Interviewer: The target is a bacterial acetyltransferase: MPEYRIRSLKACEFADVTAELTDVLIDCVEGGASVSFLHPLSPEKAAAFWGEVGQSVARGERTMIVAEDGQGRIVGTVQFDHQPTGKSARTGPMWPKLLVHRKARRKGIAQRLMAYLEAVATTQGKSVLVLDTATGSDAEKFYQGMGWLRVGDLPNYALMPDGSPCSTTFYYRNL

The starting minibinder is: GEYIFSLENYTILIFPEPDYYEIRTLRKDDINDYQILIIDKKGKILYFEQYSSKKGLIKTYPKP

Here is the predicted structure of the unmutated complex.
Amino acid sequence: MPEYRIRSLKACEFADVTAELTDVLIDCVEGGASVSFLHPLSPEKAAAFWGEVGQSVARGERTMIVAEDGQGRIVGTVQFDHQPTGKSARTGPMWPKLLVHRKARRKGIAQRLMAYLEAVATTQGKSVLVLDTATGSDAEKFYQGMGWLRVGDLPNYALMPDGSPCSTTFYYRNL
Amino acid sequence: GEYIFSLENYTILIFPEPDYYEIRTLRKDDINDYQILIIDKKGKILYFEQYSSKKGLIKTYPKP
Repeated sequence: MPEYRIRSLKACEFADVTAELTDVLIDCVEGGASVSFLHPLSPEKAAAFWGEVGQSVARGERTMIVAEDGQGRIVGTVQFDHQPTGKSARTGPMWPKLLVHRKARRKGIAQRLMAYLEAVATTQGKSVLVLDTATGSDAEKFYQGMGWLRVGDLPNYALMPDGSPCSTTFYYRNL
Repeated sequence: GEYIFSLENYTILIFPEPDYYEIRTLRKDDINDYQILIIDKKGKILYFEQYSSKKGLIKTYPKP
């Protein structure tokens, strides 16, 4: 039996798991993840965000991928945007929002979520994936270890949860 | 690391673990249809799950 199940989440499931998704998002923002939210992040604002994601999944615009623990609770997620730009049908997600609850970290879950995202992108006929992450973060080492290649930095492109500006580093991966 | 194979109708994702392989099969025209197969290094099936987006969980091994 798998210790963690990685799977896509159907649009009709979002209402049943919004509380779990909210816990993951708030945990990651409070832990300093640069995911376009400032702390403190209210449960209401987090739930509204997941409602928007669920609508996007329902419209077929993206795939939501989740990691479930042995009790069936969601402890991690990543998103694949099917149509991230109008310039190339071959380009994959720009901001996948890879989130793993701190209680579930260092168990290979982030690696499995990203591998699953790559499989989904391959299924959709994508040739290149692109992402960005905070410059100097541990996430850079993570993506490099998974074979992502550095493109470069954009200074002051994003905000940390405390509101301070940060540079972002862009990475790509050929499929 | 993991392995990804693109077949005509399926994408296969293999996670090699120390004591087993975990193999995921995704249907290209409906990624919510999937299979999970876990086999030991000798090829013995330890776990199987088949899920249909339309029918839900179809089959498991061992049975519940």

Designer: Every structure and outcome here comes from computation rather than measurement.

Interviewer: Binder I31, in a loop, touches target T63, V120 and T123, and its backbone hydrogen-bonds to S8. Does I31N compromise binding?

Designer: Yes, severely, in the prediction. No reliable binding arrangement emerges. A small polar amide probably suits the surface around target V120 poorly.

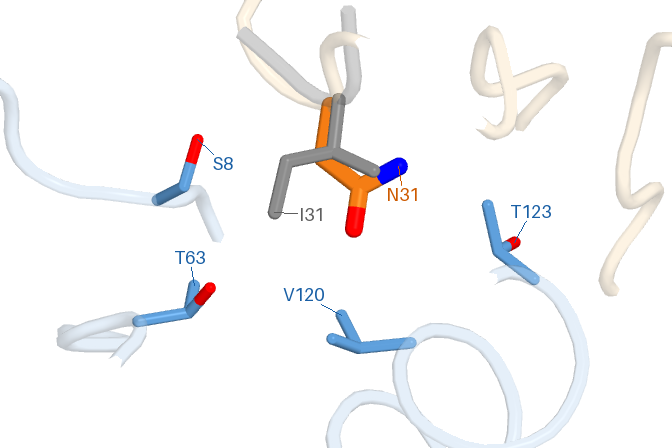
I31N near target S8, T63, V120 and T123, with the old side chain gray, the new orange and target residues blue. Each close-up shows one of several predicted models, with close polar atoms joined by dashes; the discussion ignores those that don't recur across predictions.

Interviewer: Binder L26, on strand 3, rests against the target's helical Y116. How does binding shift with L26W?

Designer: Sharply downward, as modelled, leaving the binder's placement uncertain. Tryptophan may be too bulky here.

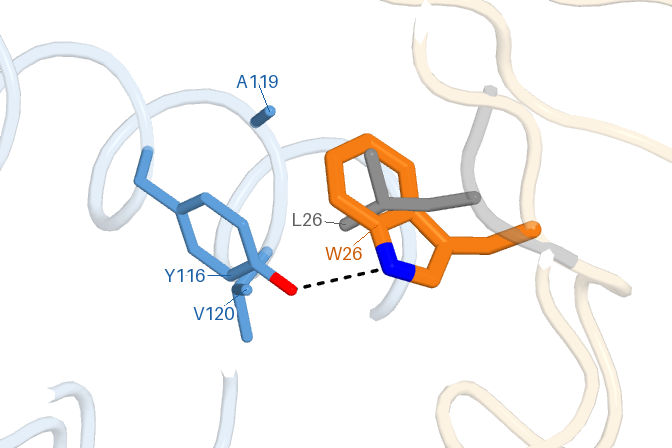
L26W beside target Y116, A119 and V120.

Interviewer: Does the subtler L26I, at that same contact, make the binder less effective?

Designer: Yes, far less effective in the prediction, again without a dependable fit. Isoleucine is leucine's size but branches nearer the backbone, so shape seems to matter too.

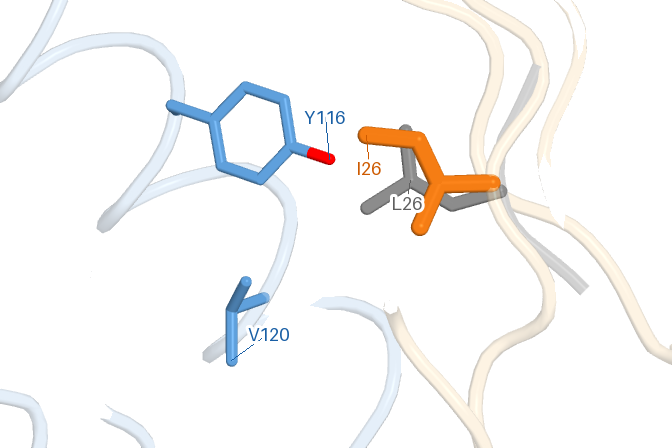
L26I beside target Y116 and V120.

Interviewer: Binder Y51, on strand 5, hydrogen-bonds to target K10. Any benefit from Y51R?

Designer: None. It's a large predicted liability. The new contacts are uncertain, but arginine's positive charge might repel that lysine.

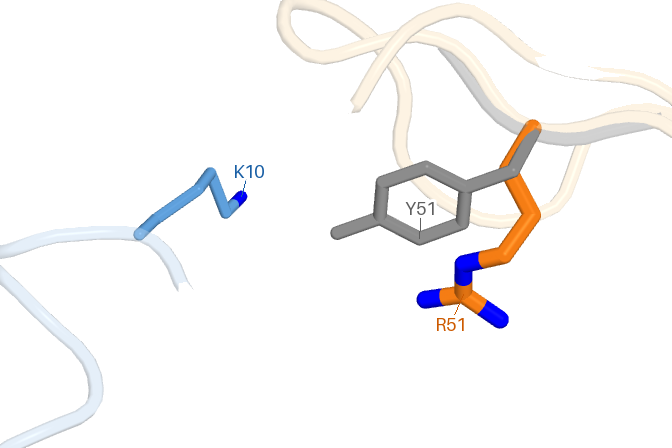
Y51R beside target K10.

Interviewer: Binder E22, on strand 3, forms a salt bridge with target R112. Is the E22D mutant a weaker or stronger partner?

Designer: Much weaker, the prediction suggests, with no settled placement. Aspartate keeps the charge but may be too short to reach.

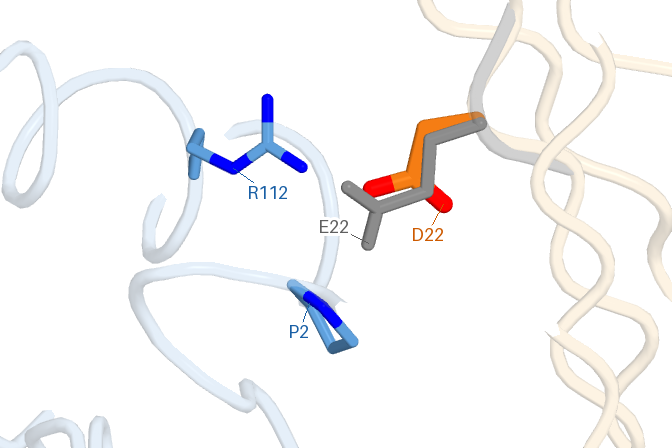
E22D with target P2 and R112.

Interviewer: Binder R27, on strand 3, only grazes target T123. Assume R27E is introduced. Is binding predicted to drop?

Designer: No, it's predicted to stay about level, so the start remains the current lead. Glutamate also just brushes T123, which may explain why reversing the charge is tolerated. Binder R24 no longer sits near the like-charged target R112, to no evident advantage.

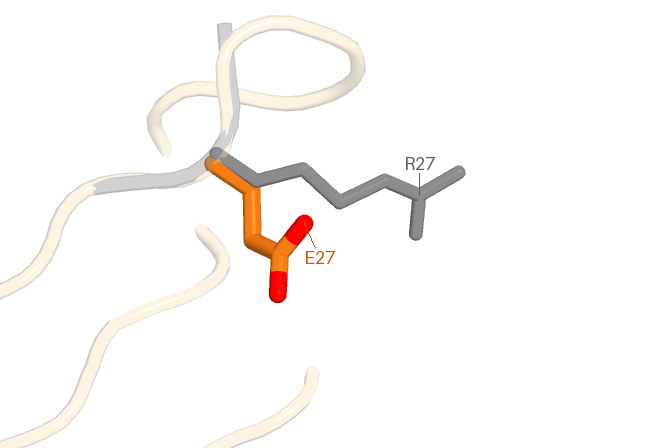
R27E, with no target residue close enough to show.

Interviewer: Binder R24 hydrogen-bonds to target I6's backbone, binder I38 on strand 4 touches target P2, and binder Y51 bonds to target K10. Do R24K, I38Y and Y51R together compromise binding?

Designer: Yes, predicted binding is worse, and the arrangement is unresolved. Y51R is a suspect, being harmful alone, but the other changes' effects can't be separated.

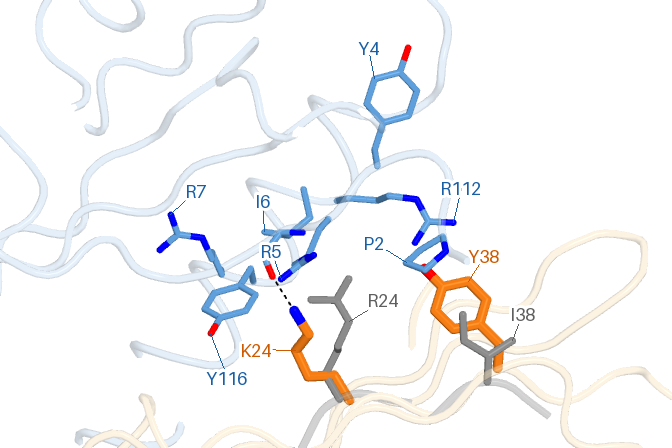
R24K and I38Y near target P2, I6, R112 and Y116.

Interviewer: Binder F15, on strand 2, lies against target R112 and A115. Binder E22 pairs with that arginine, and binder Y47 covers target M1 and P2. How does binding shift with F15I, E22D and Y47F?

Designer: Steeply downward, as computed, with no trustworthy complex. E22D could account for that alone, so this says little about the others.

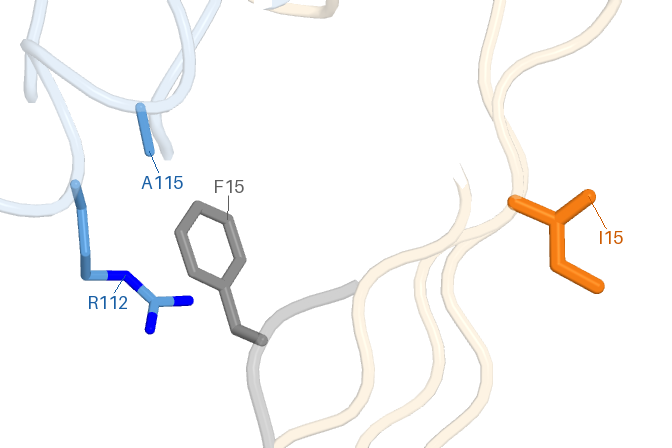
F15I beside target R112 and A115.

Interviewer: Back to binder I31, by target S8, T63, V120 and T123. Does I31M render the binder less effective?

Designer: No, it's predicted to be more effective, and becomes the current lead. Methionine contacts target R7, S8, I65 and Y116, perhaps because its flexible, nonpolar chain reaches farther. Binder R24 now touches and hydrogen-bonds to target Y116, and binder E2 trades contact with target A115 for a hydrogen bond to Q111. Binder I4 loses target A119, and binder T11 its bond to target T123, so the gain may involve a broader resettling.

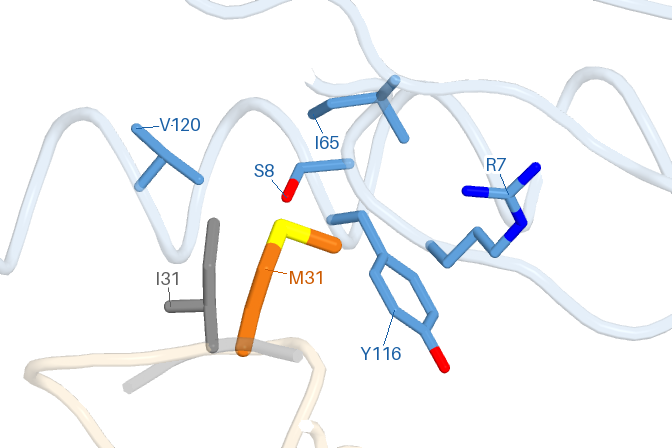
I31M among target R7, S8, I65, Y116 and V120.

Interviewer: In that lead, binder E22 and L26 meet target R112 and Y116 respectively, while binder I39 has no consistent target contact. Any benefit from E22M, L26I and I39L?

Designer: None. They're a major predicted liability, leaving no clear fit. Methionine can't form the salt bridge and L26I fares badly alone, so both plausibly contribute.

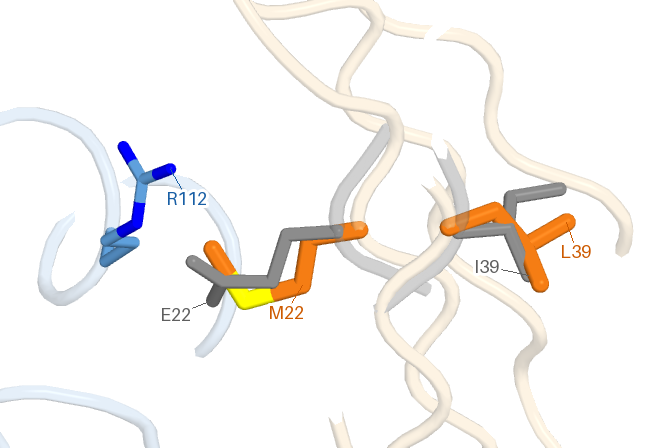
E22M and I39L with target R112.

Interviewer: Binder loop residue N32 touches target R7 and hydrogen-bonds to S8's backbone and side chain. Is the N32D mutant weaker or stronger?

Designer: Apparently neither, by prediction, and it isn't kept. Aspartate preserves those contacts and adds a salt bridge to target K10. Contacts elsewhere come and go, possibly offsetting it.

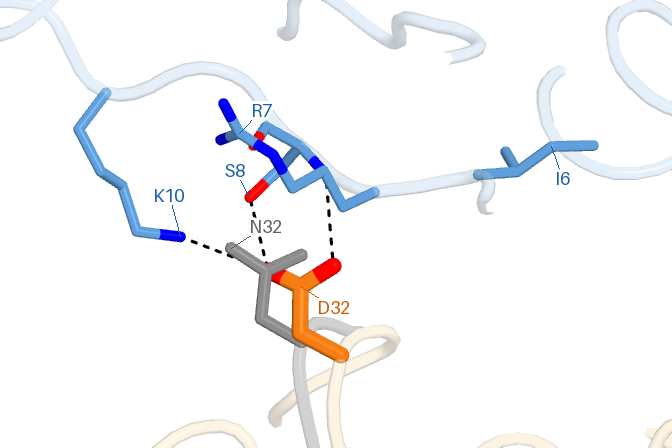
N32D beside target R7, S8 and K10.

Interviewer: Binder E17 forms a salt bridge with target R112, binder L26 meets target Y116, and binder Y34 skims target R5 and I6. Given E17L, L26V and Y34L, is binding predicted to drop?

Designer: Yes, it's predicted to drop heavily, with no credible placement. Losing the acid and shortening the leucine are both likely costs, though neither is isolated.

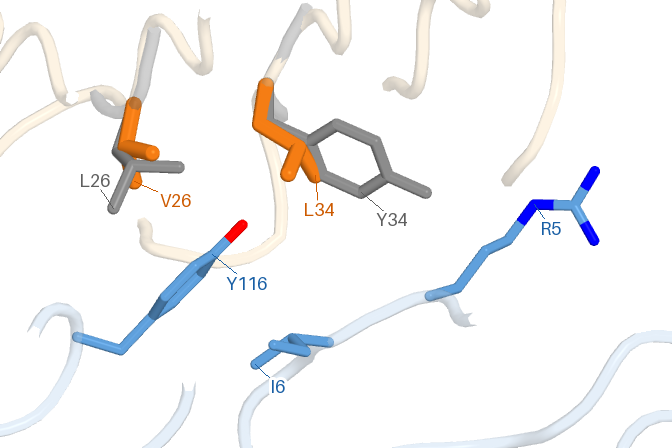
L26V and Y34L with target R5, I6 and Y116.

Interviewer: Binder R24, on strand 3, touches and hydrogen-bonds to target Y116, but sits near the positive R112. Does R24I compromise binding?

Designer: Yes, greatly, as modelled, and the contacts become uncertain. Arginine's reach and hydrogen bonding probably outweigh any repulsion.

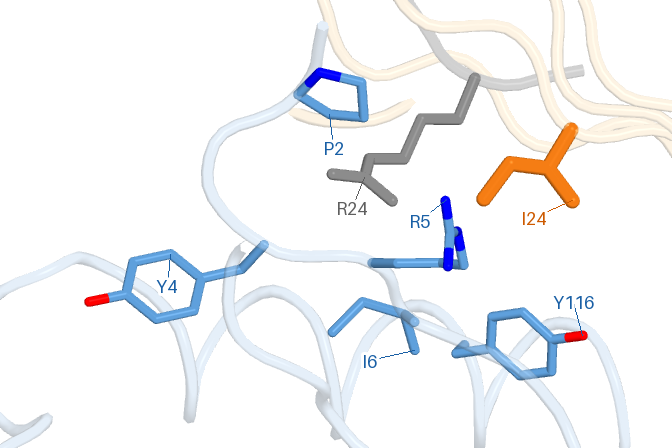
R24I near target Y4, R5, I6 and Y116.

Interviewer: Binder L13 lies against target A115 and Y116, binder F15 against target R112 and A115, and binder M31 against target R7, S8, I65 and Y116. How does binding shift with L13W, F15Y and M31Y?

Designer: Far downward, in the prediction, with no convincing arrangement. Enlarging all three may crowd the target helix, but no single change can be blamed.

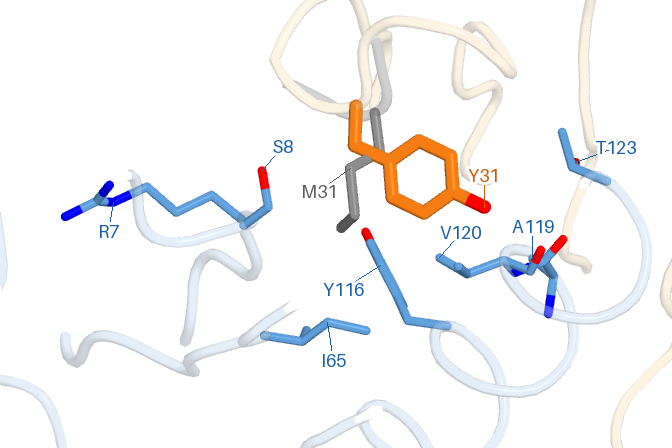
M31Y among target R7, S8, I65, Y116 and V120.

Interviewer: Binder loop residue E2 hydrogen-bonds to target Q111, close to the negative E118. Does E2Y make the binder less effective?

Designer: No, more effective, as computed, and it joins M31 in the current lead. Tyrosine lies against target Q111, A115, E118 and M146 and hydrogen-bonds to E118. It probably helps by replacing charge repulsion with ring packing and a hydrogen-bond donor.

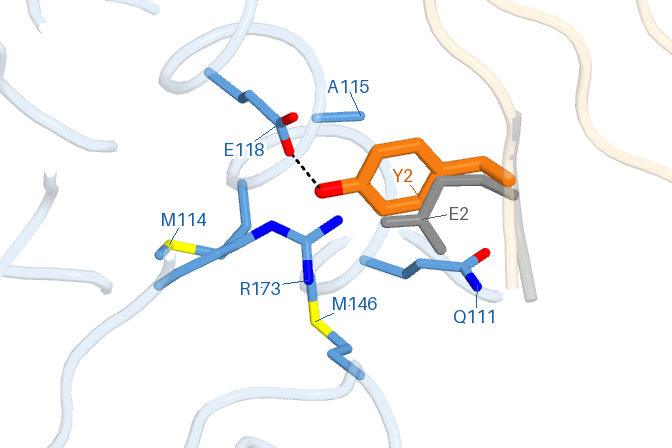
E2Y among target Q111, A115, E118, M146 and R173.

Interviewer: Now binder F15 touches target R112 and A115, and binder M31 touches target S8, I65 and Y116. Binder N32 contacts target R7 and hydrogen-bonds to S8. Any benefit from F15W, M31I and N32D?

Designer: Yes, a predicted benefit, and all three are kept. Tryptophan retains phenylalanine's contacts and adds target I6. Isoleucine regains target V120, T123 and its backbone bond to S8, while aspartate bonds to target S8 and touches K10.

Elsewhere, binder Y2 leaves target Q111 and bonds to R173, binder I4 reaches target T122, and binder T11 bonds to target T123 again. Binder R24 loses its bond to target Y116. The larger ring may help, but it never appears alone, and methionine beats isoleucine in the starting background, so credit belongs to the combination.

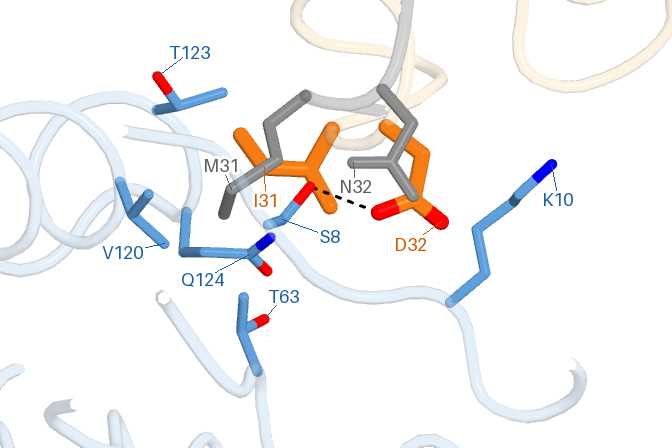
M31I and N32D near target S8, K10, V120 and T123.

Interviewer: Which design ranks best overall?

Designer: The one carrying E2Y, F15W and N32D, with isoleucine back at position 31. Its interface is confidently modelled, and its predicted binding is far better than the start's.

Its sequence is: GYYIFSLENYTILIWPEPDYYEIRTLRKDDIDDYQILIIDKKGKILYFEQYSSKKGLIKTYPKP

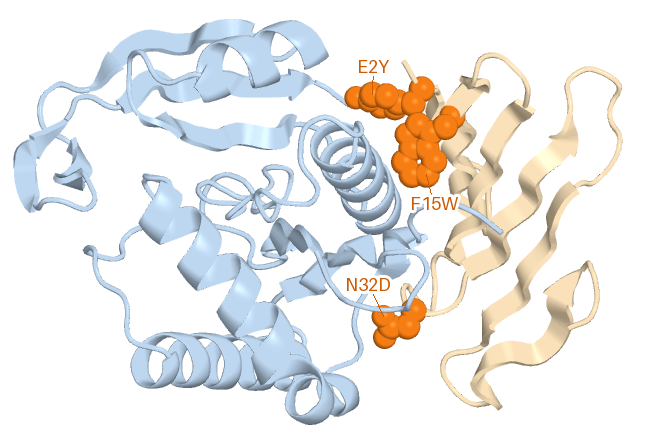
The whole final complex, with the target pale blue, the binder pale orange and side chains that differ from the start as orange spheres.

Interviewer: What does this target want from a binder?

Designer: The predictions favor closely fitted nonpolar side chains along the target helix at A115, Y116, A119 and V120. The binder supplies I4, L13, an aromatic at 15, leucine specifically at 26, and isoleucine or methionine at 31, depending on its neighbors.

Around that core, they favor binder tyrosine at 2 facing target E118, glutamates at 17 and 22 facing target R112, arginine at 24, and tyrosine at 51 facing target K10. Binder position 32 accepts asparagine or aspartate for bonding to target S8. Support for binder positions 4, 13, 15 and 17 rests only on contacts or combined changes.

They disfavor shortening binder E22, enlarging or reshaping L26, and placing asparagine at 31, isoleucine at 24 or arginine at 51. Even a conservative change can carry a large predicted cost where reach and shape matter.